# Fitting a helical minibinder to a DUF1476 protein

How does a binder grip a surface crowded with charges that water already solvates well? This site on the DUF1476 domain-containing protein from Bradyrhizobium sp. is mostly helical and mixes acidic and basic side chains with a few aromatic rings. Any partner must balance the benefit of covering nonpolar surface against the cost of stripping water from polar groups.

Target sequence: MRDRAERYADNKARRHGTMTTLDKRENAFEAEFAHQEELKFRARERAVRNLAIWAAGRLGKAGDALDAYARDVVDADITSPAIDATIKRVAEVLAPHGIGEKEIRRMMDRLMSAADLELRSPGQPSS

Starting binder, 90 residues: MSILLLAILRNVLESLFLLKEVEEGNKGLSENFKKAAEELKKELEEIAEEVKKELKKGEPDKEAAEDIYIRERKVQEDIMAEIKRLEEAQ

Predicted complex (target, then binder):
Amino acid sequence: MRDRAERYADNKARRHGTMTTLDKRENAFEAEFAHQEELKFRARERAVRNLAIWAAGRLGKAGDALDAYARDVVDADITSPAIDATIKRVAEVLAPHGIGEKEIRRMMDRLMSAADLELRSPGQPSS
Amino acid sequence: MSILLLAILRNVLESLFLLKEVEEGNKGLSENFKKAAEELKKELEEIAEEVKKELKKGEPDKEAAEDIYIRERKVQEDIMAEIKRLEEAQ
Repeated sequence: MRDRAERYADNKARRHGTMTTLDKRENAFEAEFAHQEELKFRARERAVRNLAIWAAGRLGKAGDALDAYARDVVDADITSPAIDATIKRVAEVLAPHGIGEKEIRRMMDRLMSAADLELRSPGQPSS
Repeated sequence: MSILLLAILRNVLESLFLLKEVEEGNKGLSENFKKAAEELKKELEEIAEEVKKELKKGEPDKEAAEDIYIRERKVQEDIMAEIKRLEEAQ
């Protein structure tokens, strides 16, 4: 499948060279899709961080212990194939406190919505 | 830049997981689906290697990351099309 890598290399060379109006328009659409993908990634990691902070608070963690827990949860989520793994990770530590996956998923949904709103409209006040 | 590369890597992992779940959940998969799934997995693995190589650079090239993303997005579309065909055959 080296042909596809060679096609990508050829496209890269064309992007650094002379570009037509159509090439500029296509690149703008592709850049916008990539930007939206970056926003989606950042929104999930912001939401996961806030979920971890919330969970740490229920565990009685503060200061450096809270920051370390939040960092560990975010780092694990970055390489996770699905959010379910992160929710189960948090649920394992919150189960002794009577908090299950259903409540954690509801909190995560709220945090995702908040993060999406904040990141997709930077510099504009919320109504 | 590095955010896009990380996003691509996660998408690849999610897609590989999805294909694994579909194959484990369907005992009598057609030979056409099995062949398509194997090629898609190979493409996903190649994309993951390209992402890892780009991440190892001190300053990943933004245009290279965008090119990898376009390829990964096409693979995702192909995966969803194959799953849709499988679901419609049921």

Every structure and binding outcome here is a computer prediction, not a measurement.

Initially, binder helix 1 lies against target A34, E37, E38, F41 and R44 and reaches the target loop at P81. Binder helix 3 meets target E30, F33, A34 and E37. Each round alters the incumbent, the best design so far, and is compared with it. Residues belong to the binder unless marked as the target's.

## Round 1

Q: What happens with R to E at position 10 and E to G at position 66?

A: The variant is predicted to bind far worse, so the starting design stays. R10, in helix 1, packs against target F41 and R44 and pairs with target E45 and D77, while E66, in helix 3, only grazes the target. The variant has no reliable placement. Charge reversal beside target acids is a plausible cause, but glycine could also weaken helix 3.

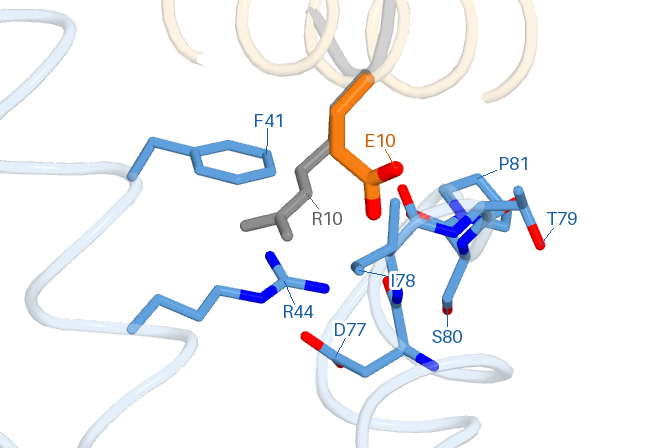
R to E at position 10 is overlaid on the earlier pose, with the old side chain gray, the new one orange and target residues, including F41, R44 and D77, blue. Here and below, any dashes link polar atoms that lie close in one sampled model; the text goes by what most predictions agree on, which may be fewer bonds.

## Round 2

Q: How does K to I at position 74, in helix 3, fare?

A: It is predicted to bind better and becomes the incumbent. K74 has no lasting contact, whereas I74 packs against target R4, R7 and Y8 and makes a backbone hydrogen bond to target R7. E77 also gains a salt bridge to that arginine. Isoleucine probably suits this basic patch by offering nonpolar surface without positive charge.

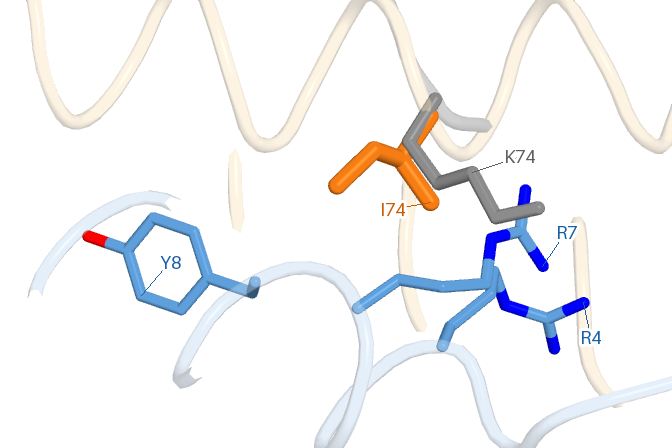
K to I at position 74 appears beside target R4, R7 and Y8, with the old binder laid onto the new pose.

## Round 3

Q: What follows from S to R at position 2, in the opening loop?

A: Predicted binding is worse, and serine stays. Neither residue holds a steady contact, so local interactions do not explain the result. Elsewhere, R10 loses its salt bridge to target E45 and L40 leaves target R4, suggesting an indirect effect.

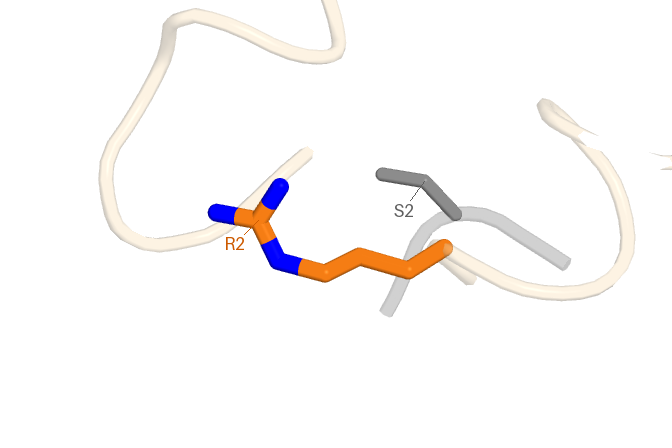
S to R at position 2 is shown with no target residue close enough to draw.

## Round 4

Q: What does Y to R at position 69, in helix 3, do?

A: This design is expected to bind worse and is dropped. Y69 rests against target F33, A34 and E37. Of these, arginine keeps only A34, while adding a salt bridge to target E30 and a hydrogen bond to its backbone. R73 also turns from target F33 to target E30. The new charge pairs apparently cannot replace the ring's packing.

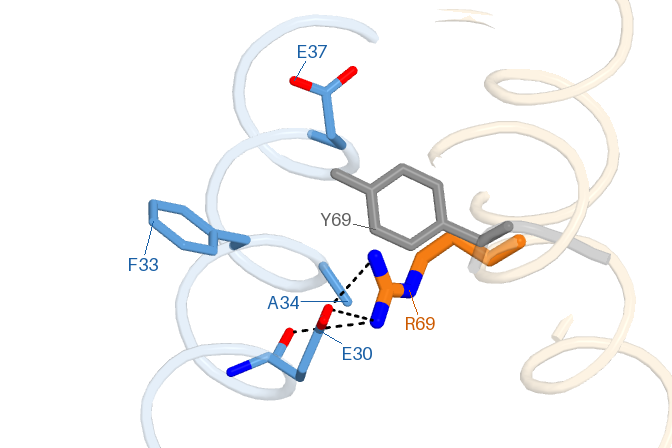
Y to R at position 69 is shown with target E30, F33, A34 and E37.

## Round 5

Q: How does R to Q at position 73, one helical turn along, compare?

A: The model predicts worse binding, so arginine remains. Both side chains lie against target F33, leaving the cause unclear. Loss of the backbone hydrogen bond between I74 and target R7 may contribute, although Y69 gains a hydrogen bond to target E37.

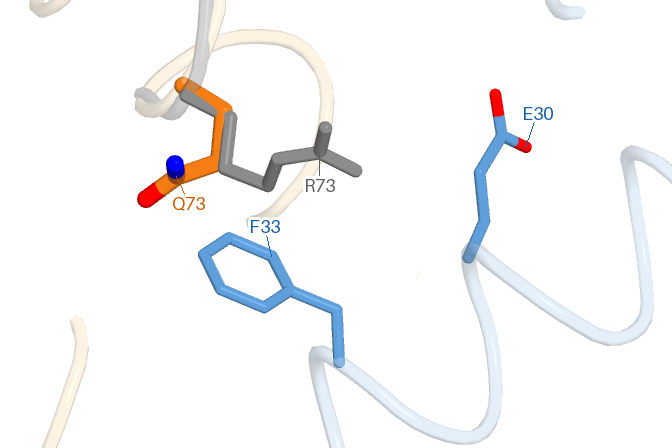
R to Q at position 73 appears near target E30 and F33.

## Round 6

Q: What comes of L to F at position 6 with R to Y at position 73?

A: The pair is predicted to bind far worse and is discarded. In the incumbent, L6 in helix 1 touches target F41 and I78, and R73 touches target F33. No dependable bound arrangement emerges afterward. The rigid rings may fit poorly, but neither change can be blamed individually.

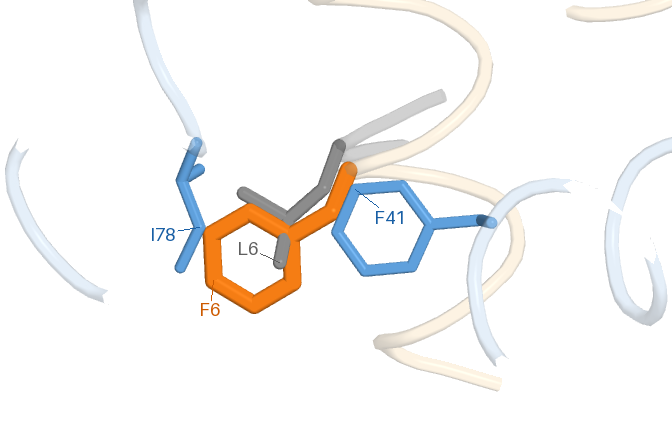
L to F at position 6 is shown beside target F41 and I78.

## Round 7

Q: What is the effect of R to Y at position 10?

A: Modelled binding is far worse, and R10 stays. Arginine packs against target F41 and R44, pairs with target E45 and D77, and hydrogen bonds to the latter's backbone. With tyrosine, the binder cannot be placed confidently. Together with round 1, this suggests a need for arginine's reach and positively charged, hydrogen-bonding tip, despite the like charge of target R44 nearby.

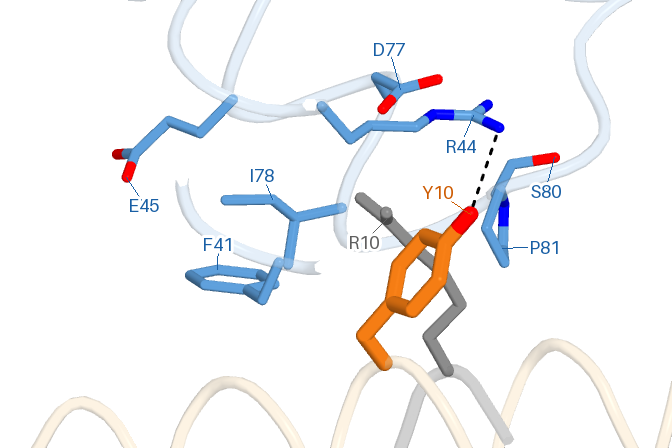
R to Y at position 10 appears among target residues including F41, R44, E45 and D77.

## Round 8

Q: How do A to R at position 7 and R to V at position 73 fare together?

A: They are predicted to bind far worse, and neither is kept. A7, in helix 1, sits against target F41, and R73 against target F33. The variant finds no convincing pose. Arginine may crowd a space suited to alanine, or valine may lack the reach needed at position 73, and this round cannot separate the two.

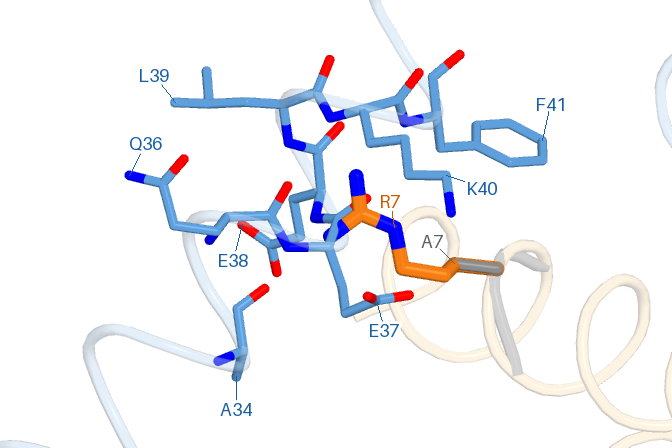
A to R at position 7 is overlaid on the earlier pose near target E37, E38 and F41.

## Round 9

Q: What happens with D to S at position 78, in helix 3?

A: Binding is predicted to be worse, so aspartate is retained. D78 forms salt bridges with target R4 and R7. Serine still touches target R4 but cannot offset either charge, which probably accounts for the decline.

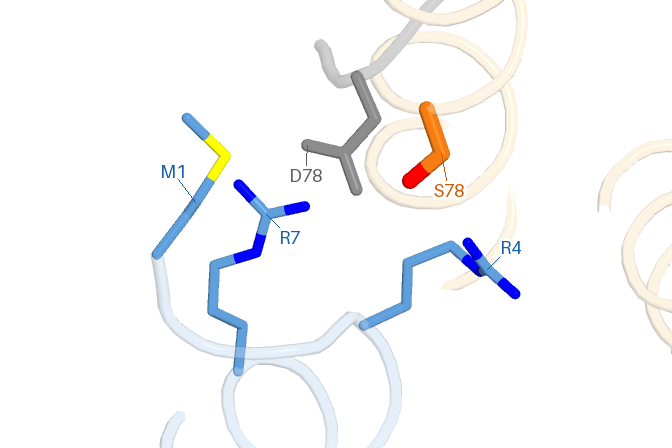
D to S at position 78 is shown with target M1, R4 and R7.

## Round 10

Q: What results from L to V at position 40 and I to A at position 70?

A: Predicted binding is about the same, and the incumbent stays. L40, in helix 2, packs against target R4, and I70, in helix 3, against target N11 and E30. Their smaller replacements only brush the target. Either that packing contributes little, or a new salt bridge from R73 to target E30 compensates.

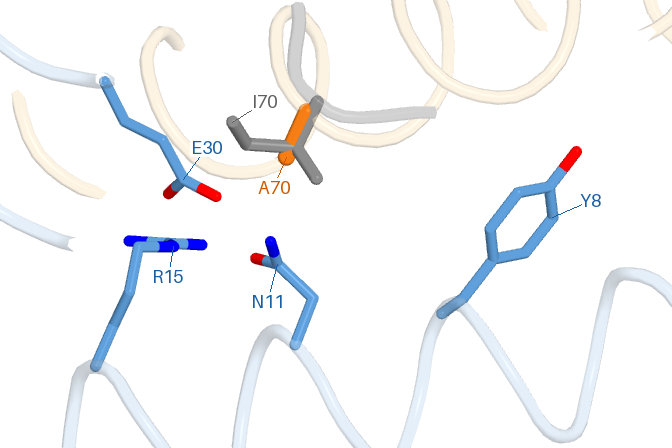
I to A at position 70 appears with target Y8, N11, R15 and E30.

## Round 11

Q: How does I to T at position 70 compare?

A: Computed binding is essentially unchanged, and the change is not adopted. Threonine keeps isoleucine's contact with target N11 but gives up target E30. As in round 10, a large hydrophobic side chain seems unnecessary among these polar neighbours.

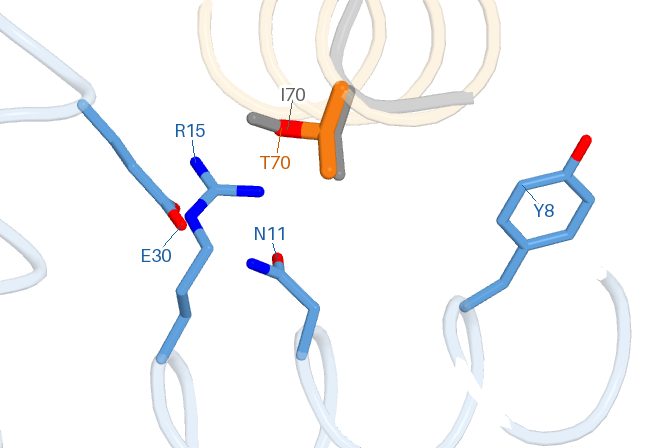
I to T at position 70 is shown near target Y8, N11, R15 and E30.

## Round 12

Q: What does L to V at position 4, in helix 1, do?

A: The variant is predicted to bind far worse and is set aside. L4 nestles against target A34 and E38, and with valine there is no trustworthy pose. Valine is shorter and less favourable in a helix, so reach or helix stability may matter here beyond hydrophobicity.

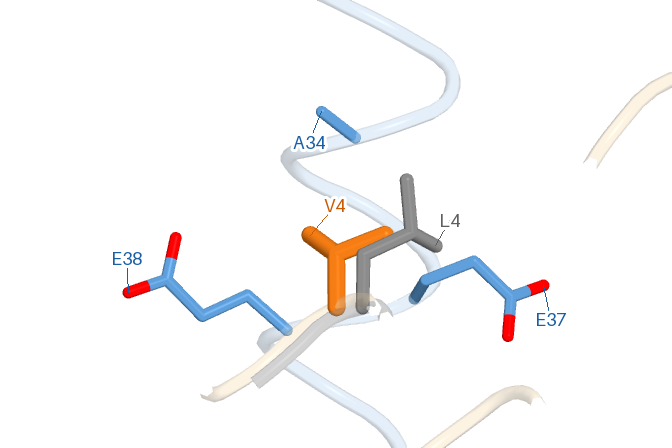
L to V at position 4 appears beside target A34, E37 and E38.

## Round 13

Q: What follows from E to R at position 66 with I to S at position 70?

A: The design is predicted to bind better, and both changes carry forward. E66 has no stable contact, whereas R66 lies against target A31, A34 and, despite the like charge, R15. S70 replaces isoleucine's packing with hydrogen bonds to target N11 and E30, and E63 gains a salt bridge to target R15. Added reach and better polar matching may both help, but neither change is tested alone.

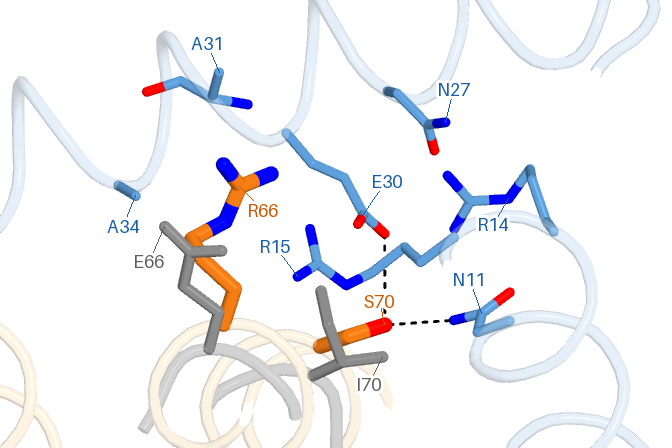
I to S at position 70 and E to R at position 66 are shown with target residues including N11, R15, E30, A31 and A34.

## Round 14

Q: What is the effect of L to G at position 4?

A: Far worse binding is predicted, so leucine stays. Glycine removes the side chain that meets target A34 and E38, and the binder's placement becomes uncertain. As with valine, lost packing or a less stable helix could be responsible.

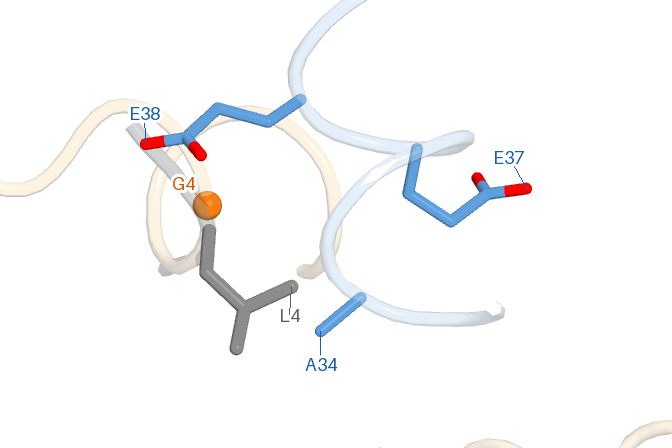
L to G at position 4 is shown near target A34, E37 and E38.

## Round 15

Q: How do E to A at position 46 and Y to F at position 69 fare?

A: This variant is expected to bind better and takes over as incumbent. Position 46, in helix 2, has no persistent contact before or after. F69 keeps the packing against target F33, A34 and E37 while losing tyrosine's hydrogen bond to the target F33 backbone. Elsewhere, L13 meets target T79. The ring appears to matter more than the hydroxyl, though the gain could also come from alanine stabilizing helix 2.

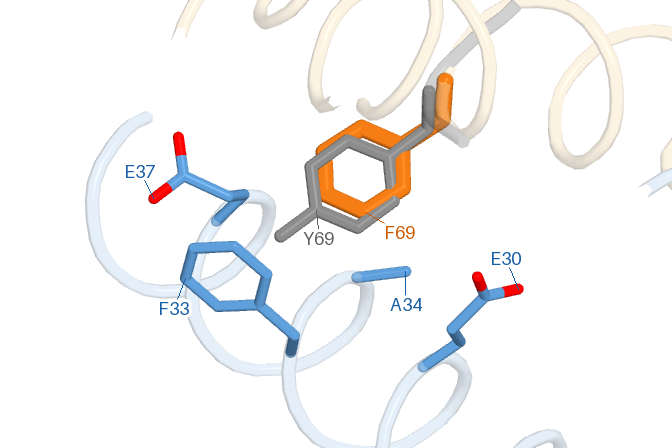
Y to F at position 69 appears with target E30, F33, A34 and E37.

## Round 16

Q: What happens with E to D at position 14, in helix 1?

A: Predicted binding is better, and the change is kept. The shorter acid preserves the salt bridge to target R44 but leaves target P81. R10 trades its salt bridge with target D77 for hydrogen bonds to target S80, and F17 reaches target A82. The benefit plausibly comes from helix 1 settling differently against this target loop.

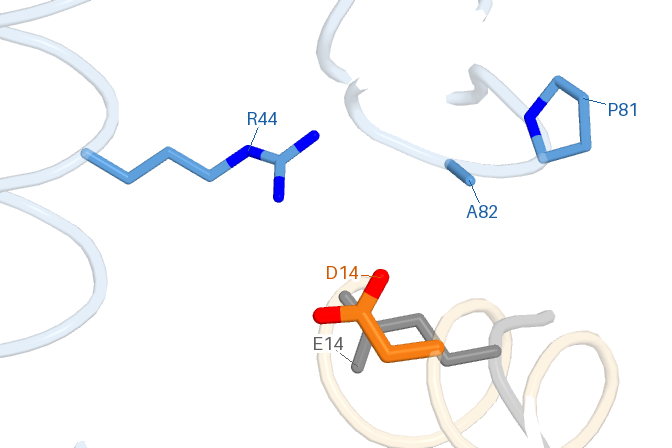
E to D at position 14 is shown beside target R44, P81 and A82.

## Round 17

Q: What comes of E to N at position 43, in helix 2?

A: It is predicted to bind far worse, so glutamate remains. E43 packs against target R4 and hydrogen bonds to target Y8, while asparagine sustains neither contact. The pose shifts, separating R10 from target S80 and F17 from target A82. Glutamate's length and charge may help orient the whole binder.

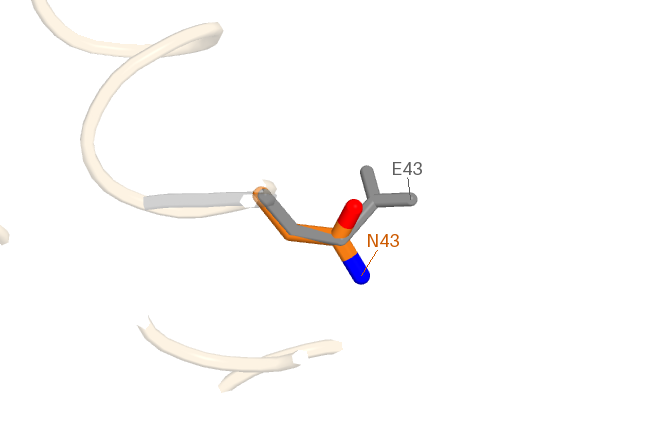
E to N at position 43 is shown with the old binder laid onto the new pose and no target residue near enough to draw.

## Round 18

Q: How does L to D at position 4 compare?

A: Modelled binding is far worse, and the incumbent stands. Leucine's fit against target A34 and E38 gives way to a complex with no reliable pose. Aspartate is short, like the earlier replacements, and may also repel target E38.

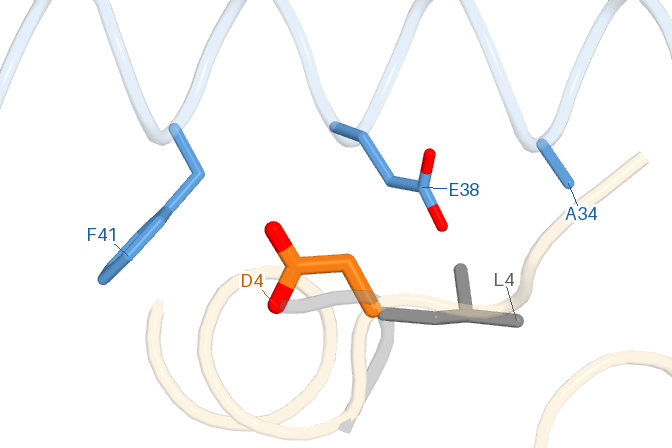
L to D at position 4 is overlaid on the earlier pose beside target A34, E38 and F41.

## Round 19

Q: What results from L to V at position 4 with E to D at position 63?

A: The combination is predicted to bind far worse and is not kept. V4 touches target E38 but loses target A34. In helix 3, D63 rests against target H16, giving up the salt bridge that E63 makes with target R15. Round 12 suggests valine could suffice to cause the decline, though aspartate may contribute.

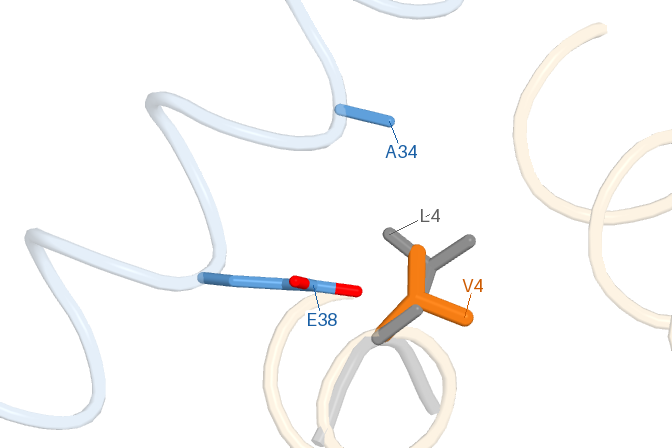
L to V at position 4 appears with target A34 and E38.

## The final design

The best design overall comes from round 16: MSILLLAILRNVLDSLFLLKEVEEGNKGLSENFKKAAEELKKELEAIAEEVKKELKKGEPDKEAARDIFSRERIVQEDIMAEIKRLEEAQ

It is predicted to bind far better than the start, with a confidently modelled interface. It carries E to D at position 14, E to A at position 46, E to R at position 66, Y to F at position 69, I to S at position 70 and K to I at position 74.

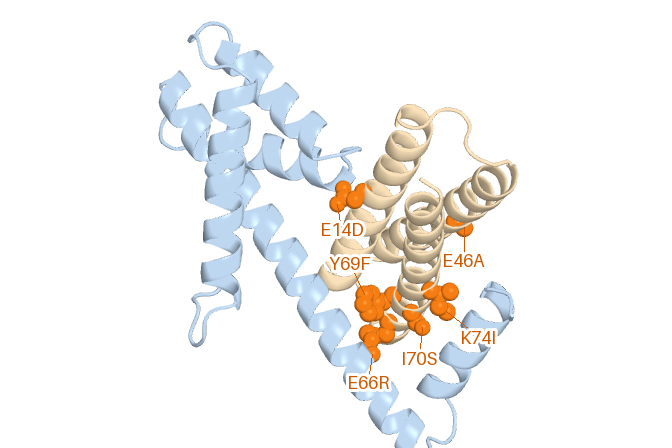
The final complex shows the target in pale blue and the binder in pale orange, with side chains that differ from the start as orange spheres.

## What this target wants

On helix 1, the predictions favor leucine at position 4 against target A34 and E38, and arginine at position 10 beside target F41, D77 and S80. They prefer a short acid at position 14 to pair with target R44. L6 and A7 also cover target F41, though their replacements are tested only alongside other changes.

At the target patch formed by R4, R7 and Y8, the predictions favor a hydrophobic residue surrounded by acids: I74 with E43, E77 and D78. Near target F33, they favor an aromatic ring at position 69 and arginine at position 73. Position 70 tolerates smaller side chains, and serine there is favored in combination with arginine at position 66.

The predictions argue against shortening L4, replacing R10, swapping the acids at positions 43 and 78 for shorter neutral residues, or trading the ring at position 69 for a charge pair. More tentatively, they also discourage added bulk beside target F41.